# Redesigning a nanobody against HesB

The target is the Fe-S cluster assembly protein HesB from Pseudonocardiaceae.

Target sequence: MLVLTPAAVAVVNTLTTAQGWSEDAGLRISAADAPEEGRLQVELAPEPAAQDQVLADSGARVFLDPSAASTLDDKVLDADIDEQGAAHFVLGAQTNDNHTP

Starting nanobody, numbered sequentially along the chain: QVQLVETGGGLVQAGGSLRLSCAASGRTFSKFAIAWFRQAPGTEREFVALILTNGIPYYADSVKGRFVISRDNDKNMAYLQMNSLKSEDTAIYYCGAQRISLRMGVEHGEFAQYWGQGTQVTVSS

Structure prediction before any mutation:
């Protein structure tokens, strides 16, 4: 399951609030239609699409289409805001230190 | 970089229709979600409609059933068809383009957002 850092939670909430949407809004991640660029589609959305998995973490919501849910199962989403106020997102692997059944 | 220009605004009677266009410059229009927001004097900017890169549309409750958002990636265009217009729809309408770049690994992606200068829509009663 995708994990969000506290910084990513804060950035997602900041961006969705800036849109003027409700607390139902979130970050939507889906597989790109054209894999030659090797990118995920990442967008802000006011609500999940019909087939999305919804993750809720401390008030931040992430919507994953079925392909993204599988692809991101072992990932961490991190983020920060730079000195100019621009948001930056990073995907990383989850570490062994946190994998205990 | 993306530059956005809105056209199609004007004066229309209540019950009438207008079609707004959002023309984008740049090679990567298909990678942007496109939104329409509006602002009347003395109010905050209000969400109207959004269309994602894959064509999924979203609407504010106040315009559902009356407005239709669409996009034509080959022409770098997005459209807002506004039907059954009401005096409450009077506002400056802004087109916005939004992209989040994200990569696997240590390299940072970033959030980018661009706005046009707006087009006036006036609905007379």
């Amino acid at each position: 399951m995708l994990v969000l850092t506290p910084a990513a939670v804060a950035v997602v909430n900041t961006l969705t609030t800036a849109q003027g949407w409700s607390e139902d809004a979130g970050l939507r991640i889906s597989a790109a239609d054209a894999p030659e660029e090797g990118r995920l589609q990442v967008e802000l959305a006011p609500e999940p699409a019909a087939q999305d998995q919804v993750l809720a973490d401390s008030g931040a919501r992430v919507f994953l289409d079925p392909s993204a849910a599988s692809t991101l199962d072992d990932k961490v989403l991190d983020a920060d805001i730079d000195e100019q106020g621009a948001a930056h997102f990073v995907l990383g692997a989850q570490t062994n230190d946190n994998h205990t059944p | 970089q993306v530059q956005l220009v809105e056209t199609g605004g004007g004066l229309v009677q209540a019950g009438g229709s207008l079609r707004l266009s959002c023309a984008a410059s740049g090679r990567t229009f298909s990678k942007f979600a496109i939104a329409w927001f509006r602002q009347a004097p003395g109010t905050e900017r209000e969400f109207v409609a959004l269309i994602l890169t894959n064509g999924i549309p979203y609407y504010a409750d106040s315009v559902k059933g009356r407005f239709v958002i669409s996009r034509d990636n080959d022409k770098n265009m997005a459209y807002l068809q506004m039907n059954s217009l009401k005096s409450e729809d009077t506002a400056i309408y802004y087109c916005g383009a939004q992209r989040i770049s994200l990569r696997m690994g240590v390299e940072h992606g970033e959030f980018a957002q661009y706005w046009g200068q707006g087009t006036q829509v006036t609905v007379s009663s």

Every structure here is a model, and every binding outcome is a prediction rather than a measurement.

## Step 1: L102Y

Leu102, in the nanobody's CDR3, nestles among the target's Val42, Leu77, Phe89, Val90 and Leu91. With tyrosine there, computed binding goes down sharply, and the complex cannot be modeled reliably. This greasy patch probably has little room for a rigid ring with a polar tip.

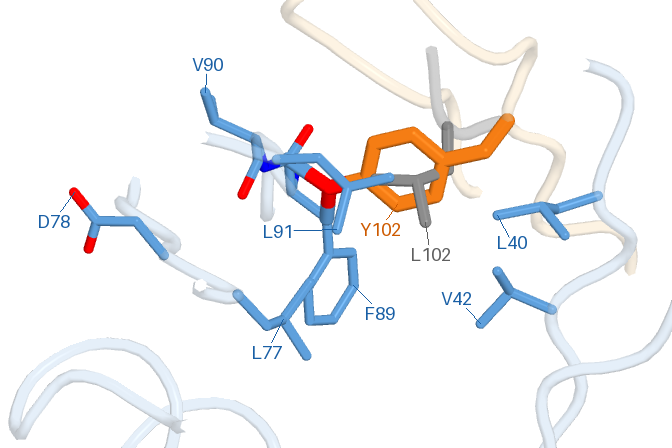
L102Y near the target's Val42, Phe89 and Leu91, with the old side chain gray, the new one orange and target residues blue. In every panel, a dashed line is a polar contact in that particular model; the text counts only contacts that most of the models share.

## Step 2: T53N

Thr53 in CDR2 lies against the target's Gln41 and Glu43 and hydrogen-bonds to both. Asparagine is expected to hurt badly, and its placement is uncertain. It is also polar, but may not reproduce the geometry of threonine's short, branched side chain.

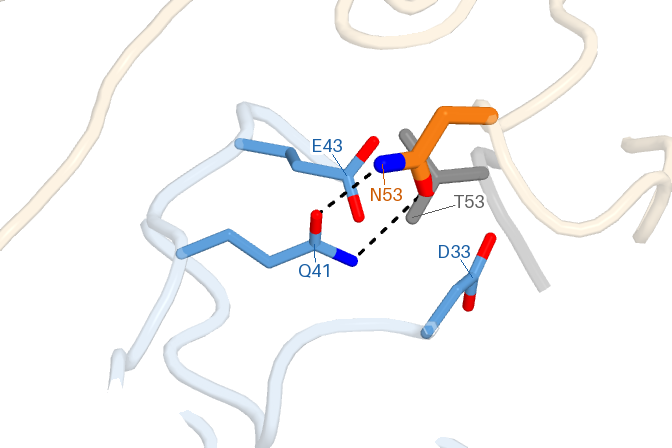
T53N beside the target's Gln41 and Glu43.

## Step 3: Y58K

Tyr58, also in CDR2, rests along the target's Ala45, Pro46 and Glu47, hydrogen-bonding to the Glu47 backbone. Lysine sends computed binding far down, with no dependable binding mode. Even with a glutamate nearby, a flexible, charged chain seems a poor substitute for a flat ring.

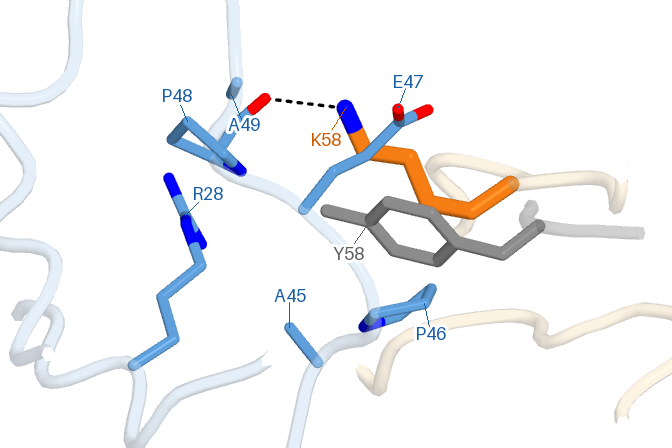
Y58K along the target's Ala45, Pro46 and Glu47.

## Step 4: Y58A

Here the same tyrosine shrinks to alanine. Computed binding again drops a long way, and the arrangement is unresolved. A methyl group likely cannot cover the target's Pro46 loop.

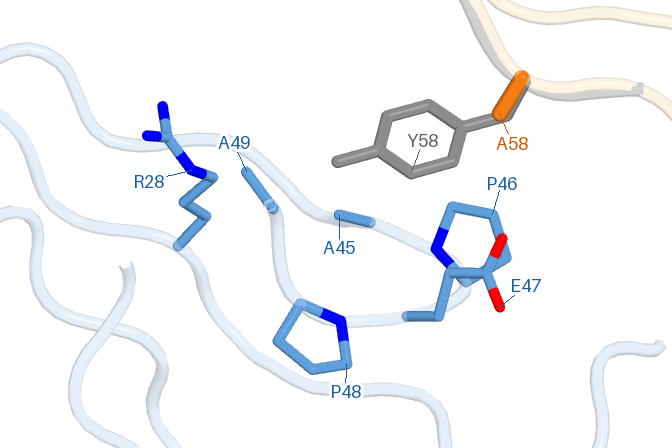
Y58A by the target's Pro46 and Glu47, with the variant overlaid on the earlier design's pose.

## Step 5: L102F

Phenylalanine takes Leu102's place in the target's hydrophobic patch. It is expected to hurt, though less than tyrosine, and again gives no trustworthy model. Tyrosine's hydroxyl may add to the cost, but the ring itself appears unwelcome.

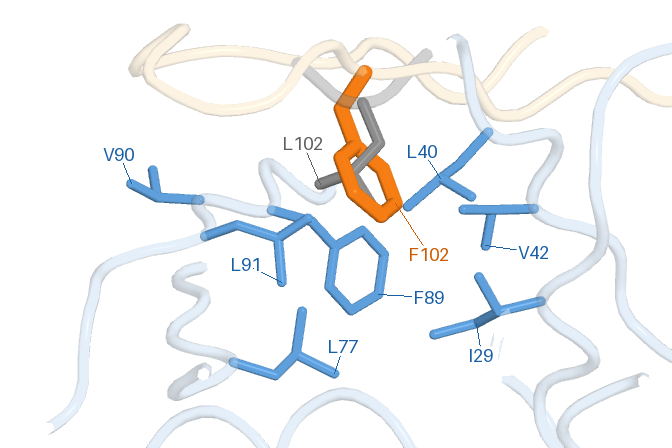
L102F among the target's Val42, Leu77, Phe89 and Leu91.

## Step 6: N54Q and Y58E

Asn54, which only grazes the target's Arg28, becomes glutamine, while Tyr58 on the Pro46 loop becomes glutamate. Computed binding goes down steeply, leaving the contacts uncertain. Losing the ring and putting an acid near the target's Glu47 are plausible causes, though Gln54 may contribute.

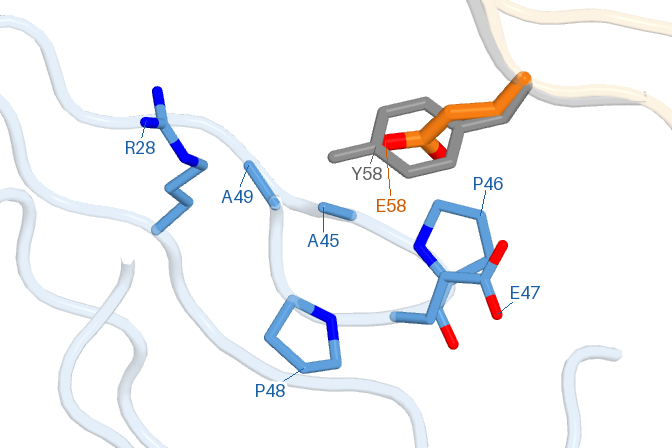
Y58E near the target's Pro46 and Glu47, with the variant overlaid on the earlier design's pose.

## Step 7: Y58W and R99Y

Tyr58 grows to tryptophan, and tyrosine replaces CDR3's Arg99, which sits close to the target's like-charged Arg39. The pair is expected to hurt, and no clear fit emerges. Tryptophan may be too bulky for the loop, but the two effects cannot be separated.

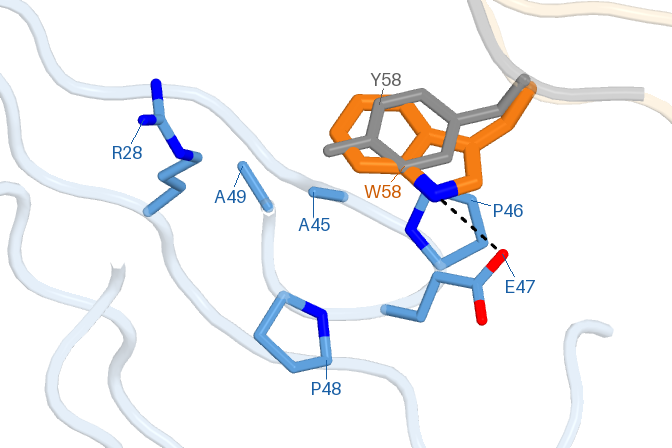
Y58W against the target's Ala45, Pro46 and Glu47.

## Step 8: G105F and F111Y

In CDR3, Gly105 brushes the target's Val90 and Leu91, while Phe111 leans on Leu15, Leu44 and Ala87 and pairs its backbone with Ala87. With phenylalanine at 105 and tyrosine at 111, computed binding falls heavily and the model is unreliable. The loop might be crowded, or the new hydroxyl stranded among nonpolar residues.

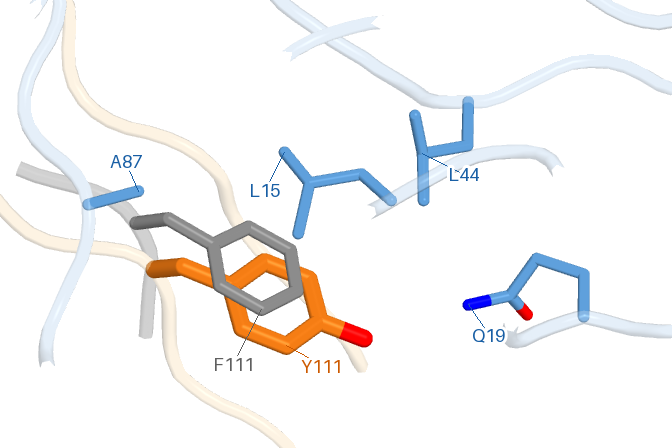
F111Y near the target's Leu15, Gln19, Leu44 and Ala87.

## Step 9: I100V and H108I

CDR3's Ile100, touching the target's Val42, Glu43, Leu44 and Phe89, is trimmed to valine. His108, against the target's Val90, becomes isoleucine. Together they are expected to hurt severely, with no settled geometry. Valine could leave a gap, or branched isoleucine could disturb the loop.

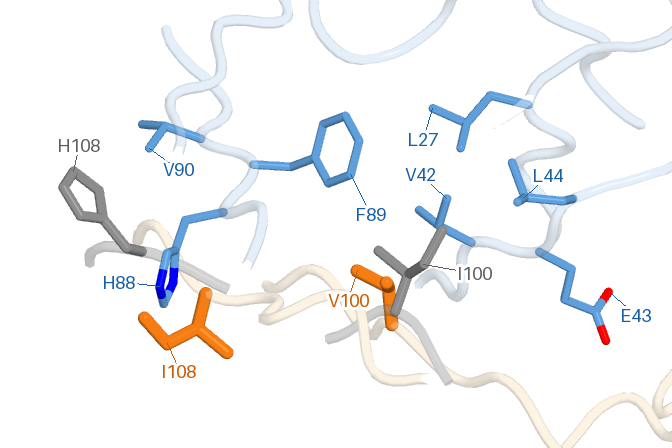
I100V and H108I with the target's Val42, Leu44, Phe89 and Val90.

## Step 10: L52S and R103K

Serine replaces Leu52, which lies against the target's Glu43, and lysine replaces Arg103, near the target's Arg39. Computed binding goes far down, and the complex is poorly defined. The pair presumably gives up packing while leaving the charge repulsion in place.

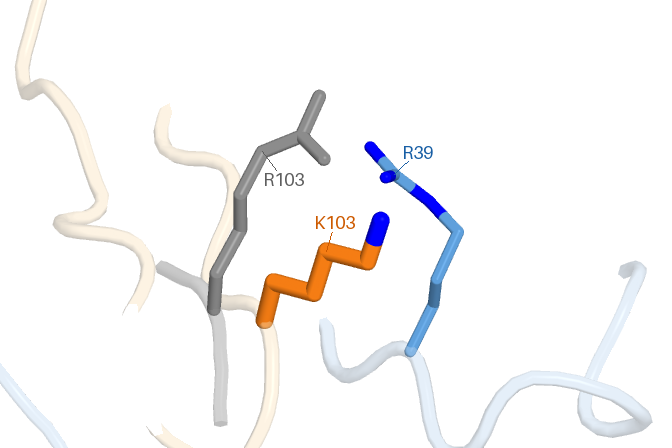
R103K near the target's Arg39.

## Step 11: G109A

Gly109 in CDR3 forms a backbone-to-backbone hydrogen bond with the target's Phe89. Adding just a methyl group is expected to hurt greatly, and no convincing complex results. Such a close approach may leave no space for a side chain, or require a backbone shape that favors glycine.

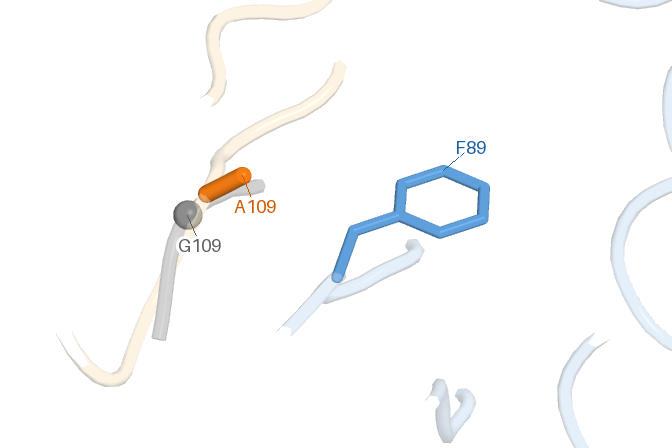
G109A beside the target's Phe89.

## Step 12: R99I and G109A

The same replacement at Gly109 now comes with isoleucine in place of Arg99, the neighbor of the target's Arg39. Computed binding goes down sharply, again without a credible model. Removing the charge does not rescue Ala109, which could explain the loss by itself.

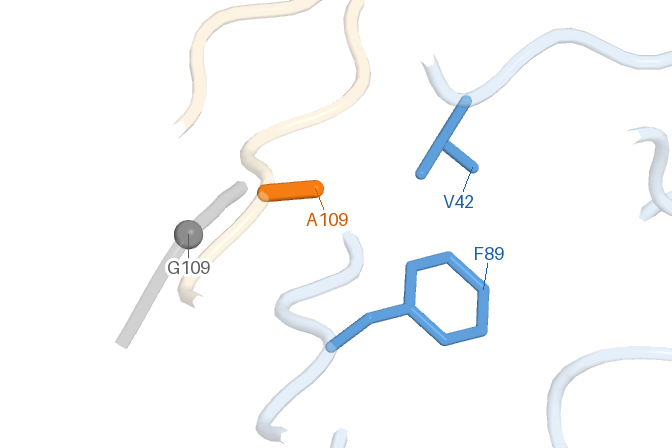
G109A with the target's Val42 and Phe89.

## Step 13: R103G

Arg103, close to the target's Arg39, loses its side chain entirely. Computed binding goes up, and this design becomes the template. Gly103 makes backbone hydrogen bonds with the target's Phe89 and Leu91, and the nanobody's Arg99 no longer sits near Arg39. Less repulsion and a more pliable backbone probably let CDR3 settle against the target's strand.

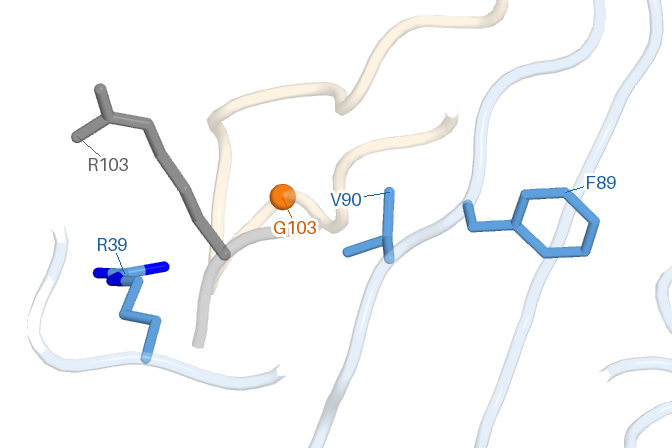
R103G with the target's Arg39, Phe89 and Val90.

## Step 14: G103R and M104G

Arginine returns in place of the backbone-bonded Gly103, and glycine replaces Met104, which contacts the target's Leu91. This is expected to hurt. Both new residues merely skim Leu91, and although the nanobody's Glu110 now meets the target's His88, the hydrogen bonds at 103 are gone. Glycine's benefit seems tied to that position, though losing methionine may also matter.

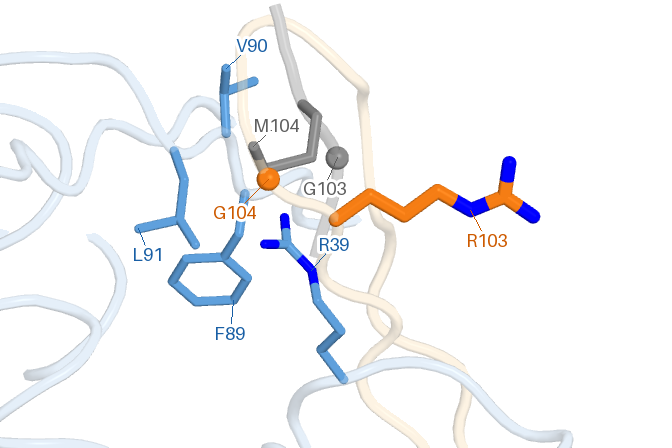
G103R and M104G near the target's Arg39, Phe89 and Leu91.

## Step 15: I56D

Ile56 in CDR2 makes only glancing contact with the target's Arg28 and Ala49. With aspartate, computed binding goes down. Asp56 finds no steady partner, not even Arg28, and nearby Tyr58 loses its contact with the target's Ala45 and its hydrogen bond to Glu47. Isoleucine may help hold that ring in position.

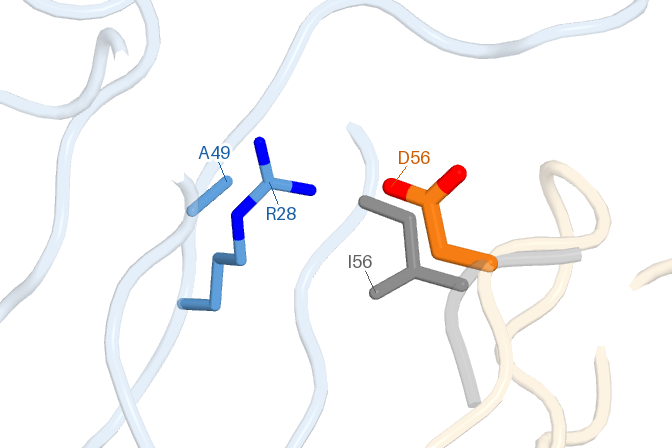
I56D with the target's Arg28 and Ala49.

## Step 16: T53H and L102D

Histidine replaces Thr53, which touches the target's Gln41 and bonds to Glu43. Aspartate replaces Leu102, now surrounded by the target's Leu40, Val42, Phe89 and Leu91. Computed binding plunges, and the fit is indeterminate. Either could be responsible: histidine is bulky for a close polar contact, and burying a charge is costly.

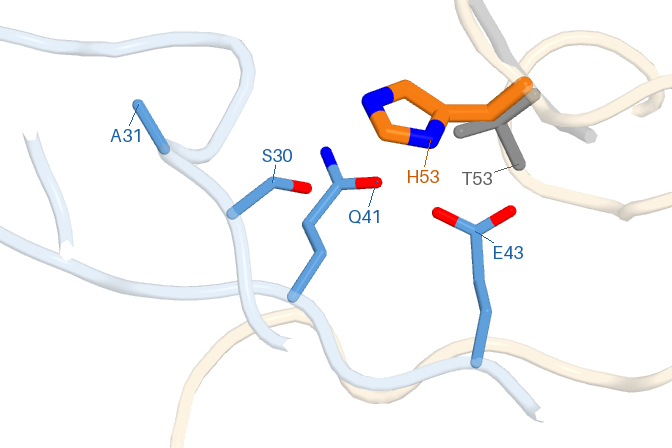
T53H near the target's Gln41 and Glu43.

## Step 17: Y58G and G109R

Tyr58, on the target's Pro46 loop, becomes glycine, while Gly109, whose backbone bonds to the target's His88 and Phe89, becomes arginine. The combination is expected to hurt badly and yields no reliable structure. It likely repeats both earlier problems, a missing ring and a side chain where glycine fits best.

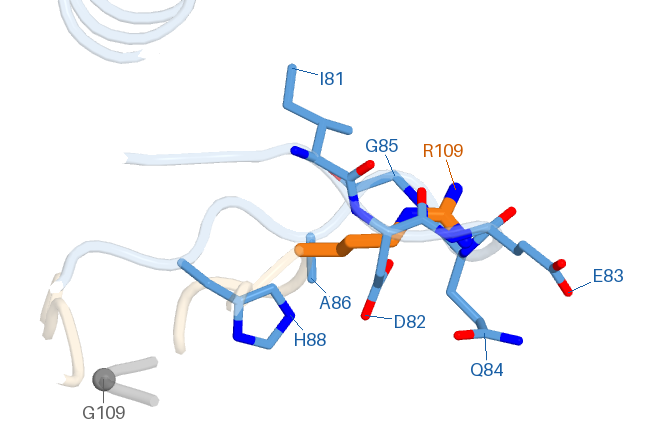
G109R with the target's Asp82, Glu83 and His88, the variant overlaid on the earlier design's pose.

## Step 18: Y58F and H108K

Tyr58 loses its hydroxyl, and lysine replaces His108, which in the template lies against the target's His88. Computed binding goes up, and both replacements are kept.

Phe58 gives up the hydrogen bond to the target's Glu47 but covers Ala45, Pro46, Glu47 and now Ala49. Lys108 forms a salt bridge with the target's Asp80 and lies across His88 and Val90. The nanobody's Phe47 and Ile56 also gain packing, with Pro46 and Ala49 respectively. Snugger packing and the new charge pair may both help, but neither replacement is tested alone.

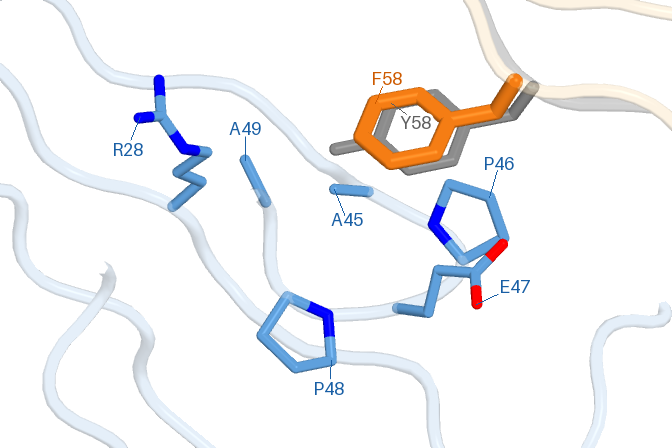
Y58F along the target's Ala45, Pro46, Glu47 and Ala49.

## What HesB wants from a binder

The best design carries Y58F, R103G and H108K. Its computed binding is far above the starting nanobody's, although its modeled interface is only moderately certain.

Final sequence: QVQLVETGGGLVQAGGSLRLSCAASGRTFSKFAIAWFRQAPGTEREFVALILTNGIPFYADSVKGRFVISRDNDKNMAYLQMNSLKSEDTAIYYCGAQRISLGMGVEKGEFAQYWGQGTQVTVSS

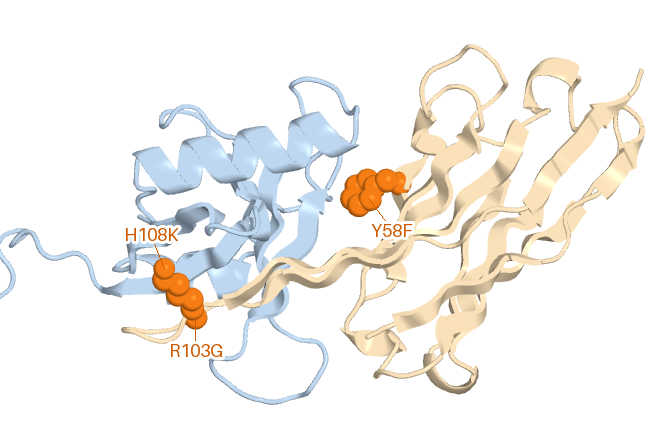
The final complex, with the target pale blue, the nanobody pale orange and side chains that differ from the start as orange spheres.

The predictions favor a CDR3 whose backbone pairs with the target's Ala87–Leu91 stretch, with glycines at 103 and 109. Nonpolar side chains fill in around it: Ile100 and Leu102 against the target's Val42 and Phe89, and Phe111 against Leu15 and Leu44. Lys108 supplies a positive partner for the target's Asp80.

In CDR2, they favor the small, polar Thr53 at the target's Glu43 and a six-membered aromatic ring at 58 over the Pro46 loop, with a nonpolar neighbor at 56. The ring's hydroxyl appears dispensable.

They disfavor rings at 102, side chains at 109, small or charged residues at 58, aspartate at 56, and a long, positive side chain at 103 near the target's Arg39. The preferences at 100, 108 and 111 are less certain, because those positions change only in pairs.